Mutating a minibinder against a TIM-barrel protein

The target was a TIM-barrel domain-containing protein from Pseudomonadota.

Target sequence, possibly a single domain: MSDSAVQFSVELKTVLEHEDRDHIFAPALALFPSALAKDITTFPLCNTNQITMEYLKTTRDCAPKNCYCAVFALDPFIDWKEFSALLLAAEFHGICNFPTIPSFDEVETNALAASDYSYEMELQRIKSFAGNQFEMLILYSSRNQFELCTKIIDEGTIHHCHVDRVADFSSC

Starting binder sequence: RKYIVIVVFKKFFNFFNYYFYFFKNFLKVLFGSGSDSEEDDFRMLFRLIKRILKRKGKDDYEVKLVEDEDGDLVIVIEKKQ

Predicted complex (target, then binder):
């Protein structure tokens, strides 16, 4: 596994200031204090993909290679073609499954699976969205989840990171 | 004091229409509630947020469920001082 540090970022400019680490770009987190943002967005309290797309429509900044765009893989309402086009126009090379089922505990994960919202489905959808165009940084939290990830995404996947190892974004 | 106010009821209402079946079934399985009211669903979201923050060791924060001046339920997360 990579030992590189991974951090959330809410602005592309701040990614350029910390080239010594990988970044998960998730502008929706800026709606919340950095100490709480990743925890309370475990469940999507806002339209995270749409917020990302709106940021990309209005930004002049481009993503450096150490920057992965957060994608809520199970979003039923986003225009995936438009999202892909915006990511490519902003020069993203990689994506990350965030928000992600690994953020939930075992009891919550079992309840989600019983509700047809499984980590397996999340992985298959992120793999499909990545296609041949994006590298993947895949978040996990358990040995079973890591093993499932390596089984489902057996090519093209370069990086894995435990969800609890991702650092909070830095306030400016 | 630093106050973190999350106006969840209106945001949740908008996104709840998009995730309604999934979210309602998940909360019902998790908490065992038999109620179908939107207020009960919002109270279960409050319970989920408390559960998550407790698990993540955010003991320096207090999670409250209050009504605003319009009668809407609001989840408020405040740093204890």
């Amino acid at each position: 596994m990579s030992d590189s540090a991974v951090q959330f970022s809410v602005e592309l400019k701040t990614v350029l200031e910390h080239e010594d680490r990988d970044h998960i770009f998730a502008p929706a987190l800026a709606l919340f204090p950095s100490a709480l943002a990743k925890d309370i967005t475990t469940f999507p309290l806002c339209n995270t993909n749409q917020i990302t797309m709106e940021y990309l429509k209005t930004t002049r900044d481009c993503a450096p290679k150490n920057c992965y765009c957060a994608v809520f893989a199970l979003d039923p309402f986003i225009d995936w073609k438009e999202f892909s086009a915006l990511l490519l126009a902003a020069e993203f090379h990689g994506i990350c499954n965030f928000p992600t089922i690994p953020s939930f505990d075992e009891v919550e994960t079992n309840a989600l699976a019983a509700s047809d919202y499984s980590y397996e489905m999340e992985l298959q959808r992120i793999k499909s969205f990545a296609g041949n165009q994006f590298e993947m940084l895949i978040l996990y939290s358990s040995r079973n989840q890591f093993e499932l990830c390596t089984k489902i995404i057996d090519e093209g996947t370069i990086h894995h990171c435990h969800v609890d190892r991702v650092a909070d974004f830095s306030s400016c | 004091r630093k106050y973190i106010v999350i106006v969840v009821f209106k945001k949740f209402f908008n996104f709840f229409n998009y995730y309604f079946y999934f979210f309602k079934n998940f909360l019902k399985v998790l908490f065992g509630s038999g109620s179908d009211s939107e207020e009960d669903d919002f109270r279960m979201l409050f319970r989920l947020i408390k559960r998550i923050l407790k698990r993540k060791g955010k003991d320096d924060y207090e999670v409250k469920l209050v009504e605003d001046e319009d009668g809407d339920l609001v989840i408020v997360i405040e740093k204890k001082q």

All structures and changes in binding were computed, and none was checked by experiment.

Candidate 1. Y19M, F22M and R51D gave far lower predicted affinity than the starting binder, the initial reference. Binder Tyr19 had rested against target Phe72 and Pro76, binder Phe22 against target Phe43, Leu112 and Tyr117, and binder Arg51 had paired with target Asp105 and Glu108. No reliable pose emerged; lost aromatic packing and charge repulsion were both plausible causes.

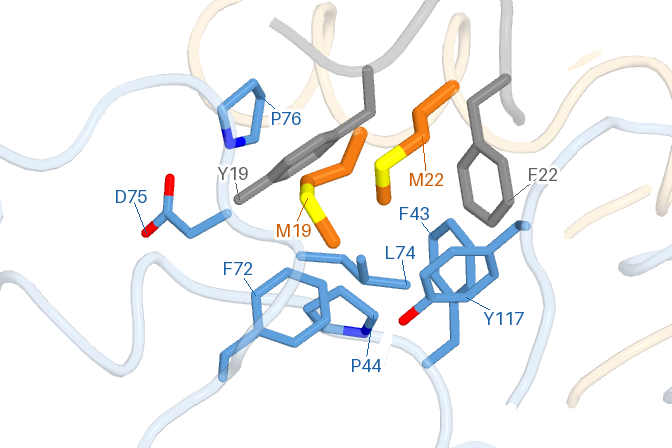
F22M and Y19M, overlaid on the reference pose near target Phe43, Phe72, Pro76 and Tyr117, with old side chains gray, new ones orange and target residues blue. Only one of the repeated predictions is pictured each time, with dashes for its possible hydrogen bonds; only those that persist from model to model count as bonds in the text.

Candidate 2. With K11L, L48G and I52F, predicted affinity was far lower. Binder Leu48 had touched target Glu108, and binder Ile52 target Asp39 and Thr42, while binder Lys11 had no lasting partner. The candidate could not be placed reliably. Glycine may have cost both packing and helix stability.

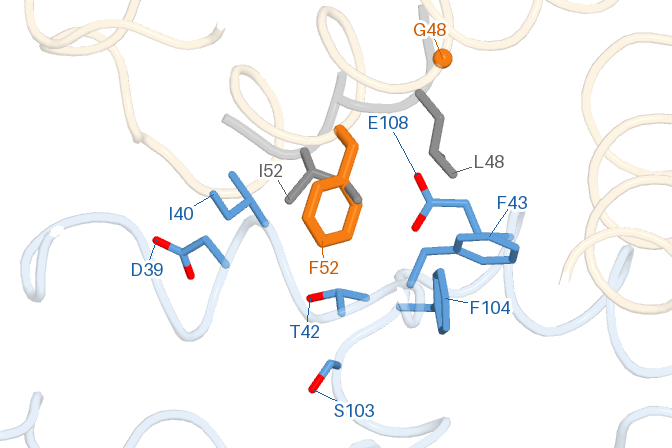
I52F and L48G, overlaid on the reference pose near target Asp39, Thr42 and Glu108.

Candidate 3. V8I, L45F and I52R gave higher predicted affinity, and this became the reference. Binder Ile8, in the first strand, reached target Leu45. In the binder's third helix, Phe45 and Arg52 both met target Phe43. The arginine also hydrogen-bonded to the target's Asp39 backbone and Thr42, and formed a salt bridge with its Glu108. Any of these gains could have contributed.

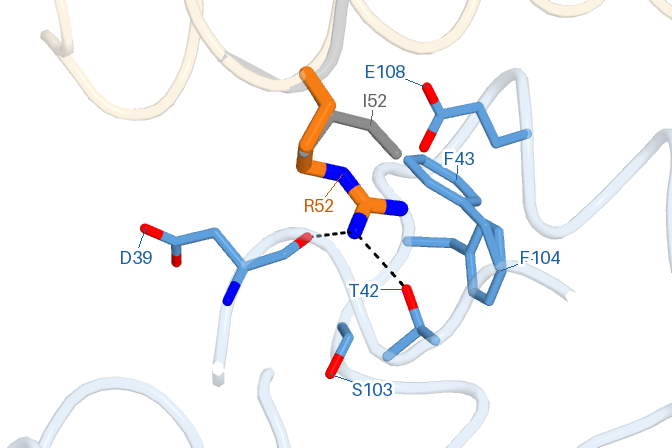
I52R with target Asp39, Thr42, Phe43 and Glu108.

Candidate 4. Y18W, R52I and L53A left predicted affinity far below the new reference. Binder Trp18 added contact with target Pro76, but binder Ile52 lacked the arginine's polar bonds, and the small alanine scarcely reached target Leu36. The losses apparently outweighed the gain, though their effects could not be separated.

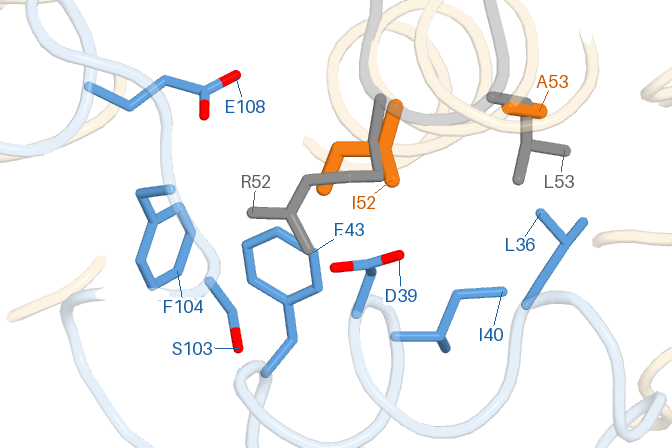
R52I and L53A with target Leu36, Asp39 and Phe43.

Candidate 5. After I6L, R52E and R55M, predicted affinity was much lower. Binder Leu6 preserved the old contacts, but binder Glu52 put a negative charge beside target Glu108. Binder Met55 gave up the salt bridge to target Asp105 and the hydrogen bond to the target's Ser103 backbone. This acidic patch probably disfavored the more negative helix.

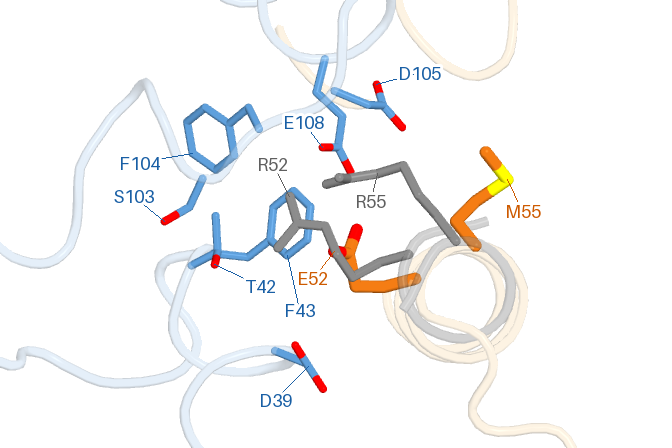
R52E and R55M with target Ser103, Asp105 and Glu108.

Candidate 6. F22I left predicted affinity about the same. In the binder's second helix, Ile22 kept contact with target Tyr117 but lost target Leu112, suggesting that a smaller hydrophobic side chain sufficed.

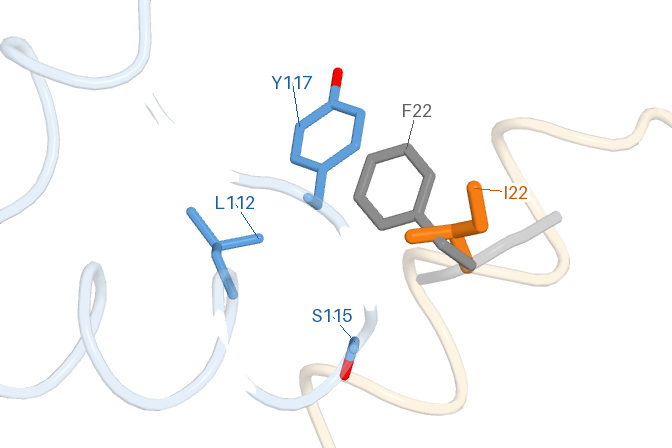
F22I with target Leu112 and Tyr117.

Candidate 7. I8V, Y21M and R52M made little difference to predicted affinity. Binder Val8 still touched target Leu45, and binder position 21 remained without a steady partner. Binder Met52 lay against target Phe43 and Phe104, while binder Arg55 picked up a salt bridge to target Glu108. These contacts may have compensated for the missing arginine.

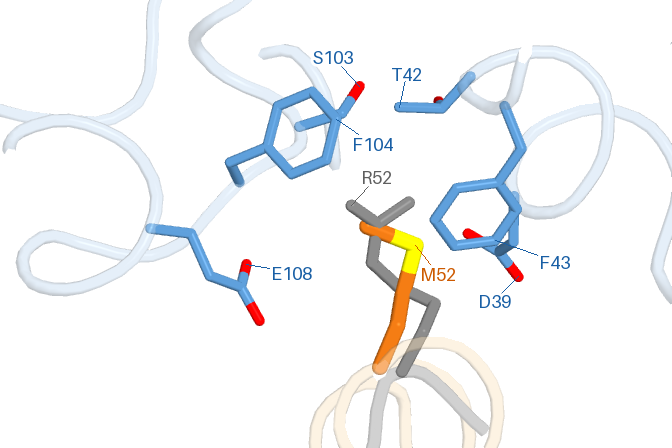
R52M with target Phe43, Phe104 and Glu108.

Candidate 8. I8T, F23L and K56N produced far lower predicted affinity. Binder Thr8 lost target Leu45, and binder Leu23 lost target Phe43 and only grazed target Pro44. Binder Asn56 hydrogen-bonded to target Asp39 but lacked the lysine's salt bridge to target Asp164. Both reduced packing and lost charge could have mattered.

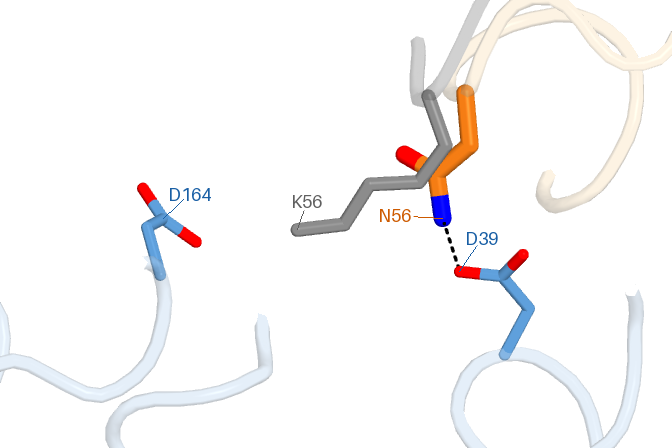
K56N with target Asp39 and Asp164.

Candidate 9. For F20Y, R55M and Y61K, predicted affinity was much lower. Binder Tyr20, in a loop, lost contact with target Pro44 and Phe72, while binder Lys61 stayed against target Leu36. Binder Met55 touched target Asp105 without pairing charges. Suspicion fell on R55M again, although it was not isolated.

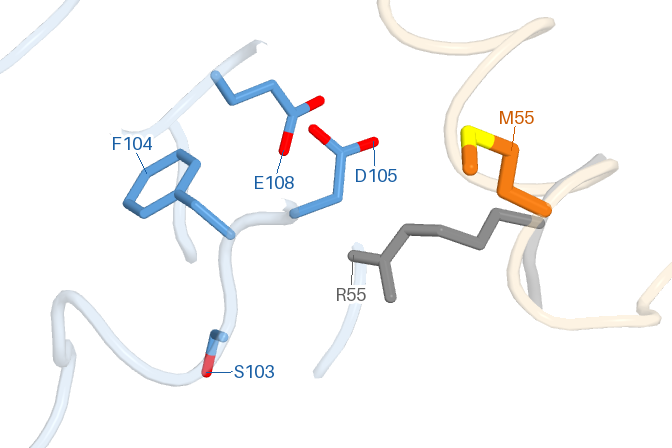
R55M with target Ser103 and Asp105.

Candidate 10. D41I gave higher predicted affinity and was carried forward in the new reference. Neither side chain at this position in the binder's third helix made lasting contact with the target, so the contacts did not explain the gain.

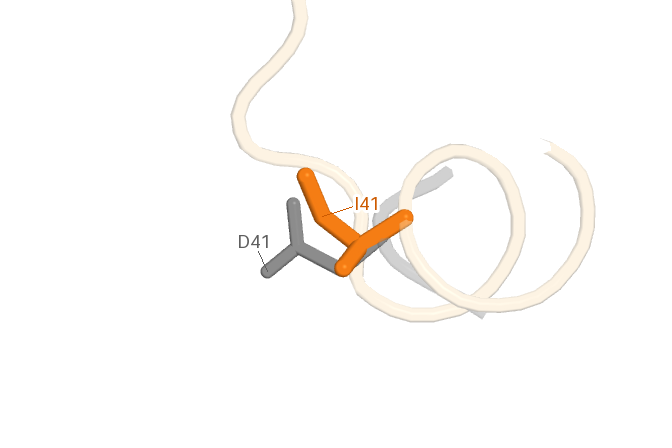
D41I, with no target residue near enough to draw.

Candidate 11. With F16L, predicted affinity was essentially unchanged. Phe16, in the binder's first helix, had rested on target Pro44, which leucine only brushed. Elsewhere, binder Ile6 replaced binder Leu53 against target Leu36, and binder Phe12 reached target Leu45, possibly balancing the loss.

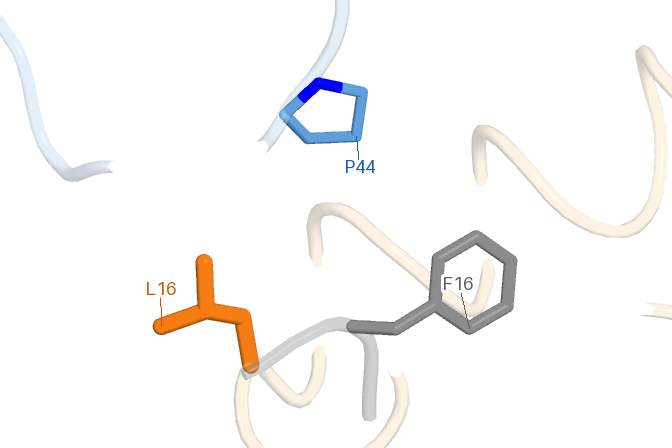
F16L with target Pro44.

Candidate 12. Y3L, R52H and Y61W held predicted affinity roughly level. Binder Leu3 lost target Pro33, but the larger ring of binder Trp61 reached it. Binder His52 lay against target Asp39 and Phe43 without the arginine's polar bonds, further evidence that those were replaceable.

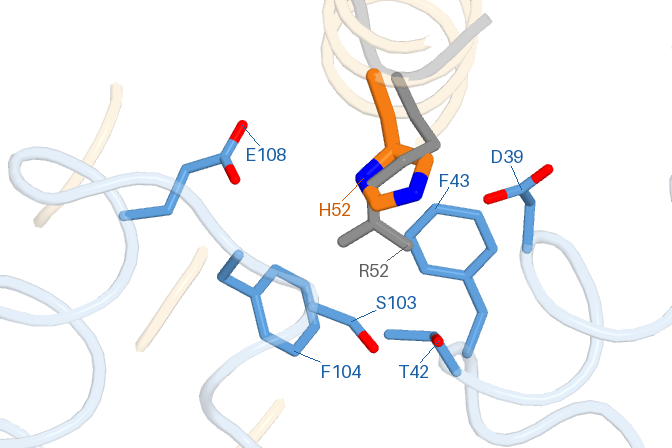
R52H with target Asp39, Phe43 and Glu108.

Candidate 13. L48V alone made predicted affinity far lower. Binder Leu48 had spanned target Phe43 and Glu108, whereas valine reached only the phenylalanine. Like the glycine tried earlier, valine is shorter than leucine and less suited to a helix, and either property could have been responsible.

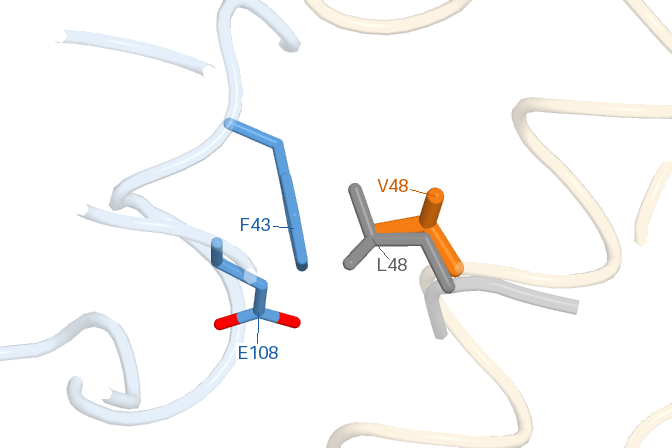
L48V with target Phe43 and Glu108.

Candidate 14. Y3E, Y19R and R52Q yielded about the same predicted affinity as the reference. Binder Glu3 lost target Pro33, while binder Arg19 gained target Phe77. Of the old arginine's contacts, binder Gln52 retained only target Phe43. New packing by binder Ile6 and Phe20 may have offset the losses.

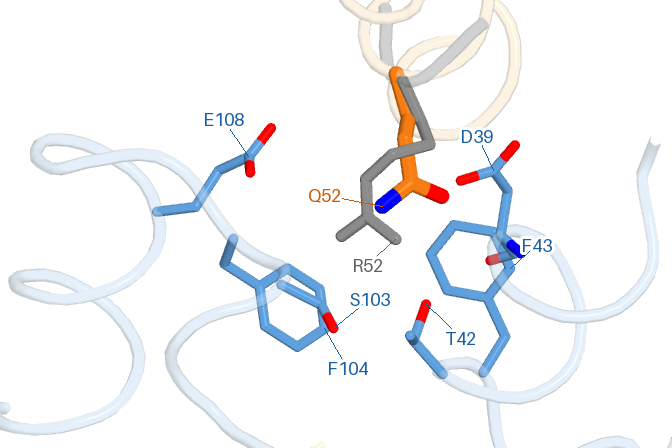
R52Q with target Asp39, Phe43 and Glu108.

Candidate 15. F23P lowered predicted affinity. The pose shifted, taking binder position 23 from target Pro44 to target Leu112, Ser115 and Tyr117, and binder Asn25 and Phe26 lost their hydrogen bonds to target Ser115. Proline constrains the backbone and may have distorted the binder's second helix.

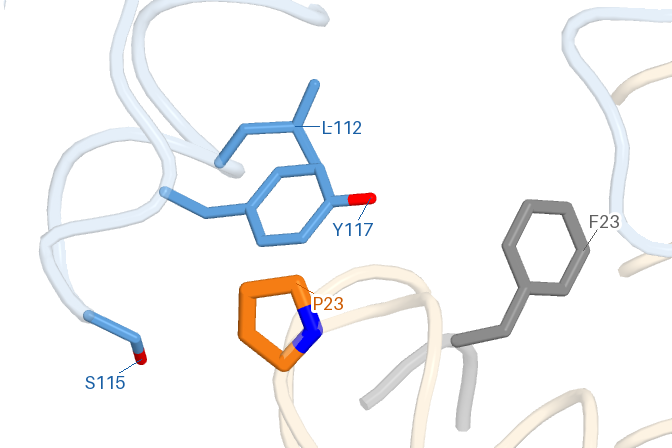
F23P with target Leu112, Ser115 and Tyr117, with the old binder overlaid on the new pose.

Candidate 16. K56Y resulted in far lower predicted affinity. Binder Tyr56 stayed against target Asp39 and hydrogen-bonded to the target's Ser103 backbone, which binder Arg55 released. The salt bridge to target Asp164 disappeared, as it had with asparagine, making the lost positive charge a likely cause.

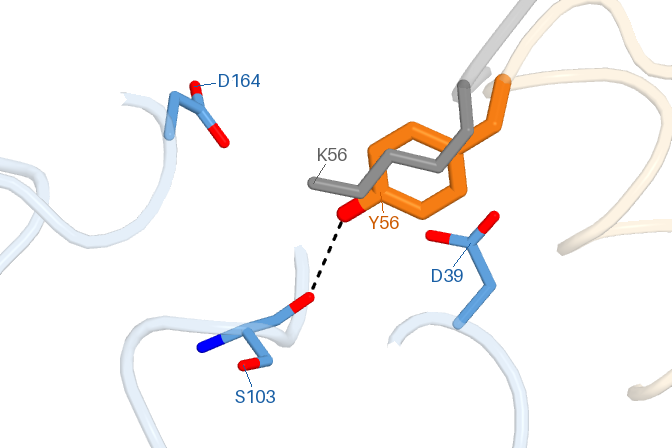
K56Y with target Asp39, Ser103 and Asp164.

Candidate 17. After F20L, predicted affinity was much the same. Binder Phe20 had no steady partner in this reference, whereas leucine met target Pro44. Binder Ile6 gained target Ile40 and binder Leu53 lost target Leu36, apparently an even exchange overall.

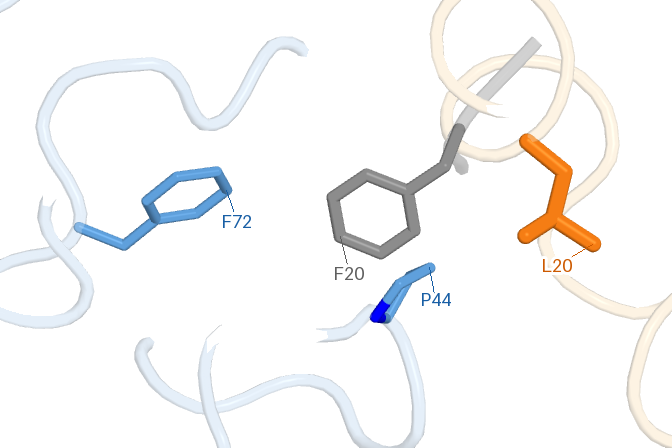
F20L with target Pro44 and Phe72.

The best design was candidate 10, which carried V8I, D41I, L45F and I52R. Its interface was modelled confidently, and its predicted affinity was far higher than the starting binder's.

Final binder sequence: RKYIVIVIFKKFFNFFNYYFYFFKNFLKVLFGSGSDSEEDIFRMFFRLIKRRLKRKGKDDYEVKLVEDEDGDLVIVIEKKQ

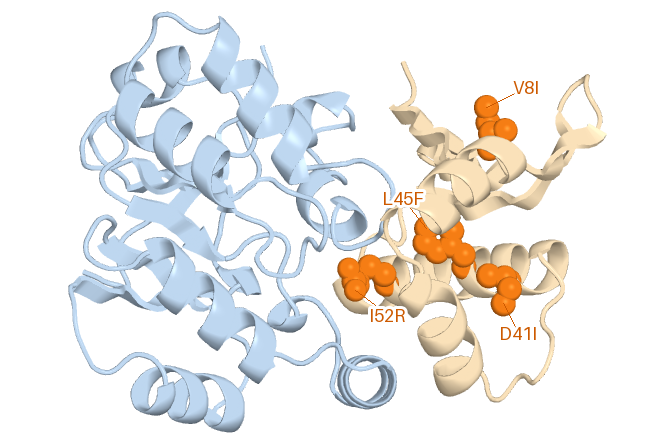
The final complex, with the target pale blue, the binder pale orange and side chains that differ from the start as orange spheres.

The predictions favored a binder helix that set hydrophobic side chains against target Phe43 and Leu45, and positive ones against target Asp39, Asp105, Glu108 and Asp164. Single mutations gave the clearest support for leucine at binder position 48 and lysine at 56. Binder Phe45, Arg51 and Arg55 fitted the same pattern but were changed only in combinations. Binder position 52 held arginine in the best design, yet accepted methionine, histidine or glutamine alongside other mutations. Isoleucine was favored over aspartate at binder position 41, despite lacking a steady contact.

On the binder's second helix, the predictions favored keeping Phe23 against target Pro44, in a pose where binder Asn25 and Phe26 bonded to target Ser115. Binder positions 16, 20 and 22 tolerated smaller hydrophobic residues. The changes to avoid were shortening binder Leu48, removing the charge of binder Lys56, putting proline at binder position 23 and, less certainly, facing the target's acidic patch with acidic residues or stripping away the arginines at binder positions 51 and 55.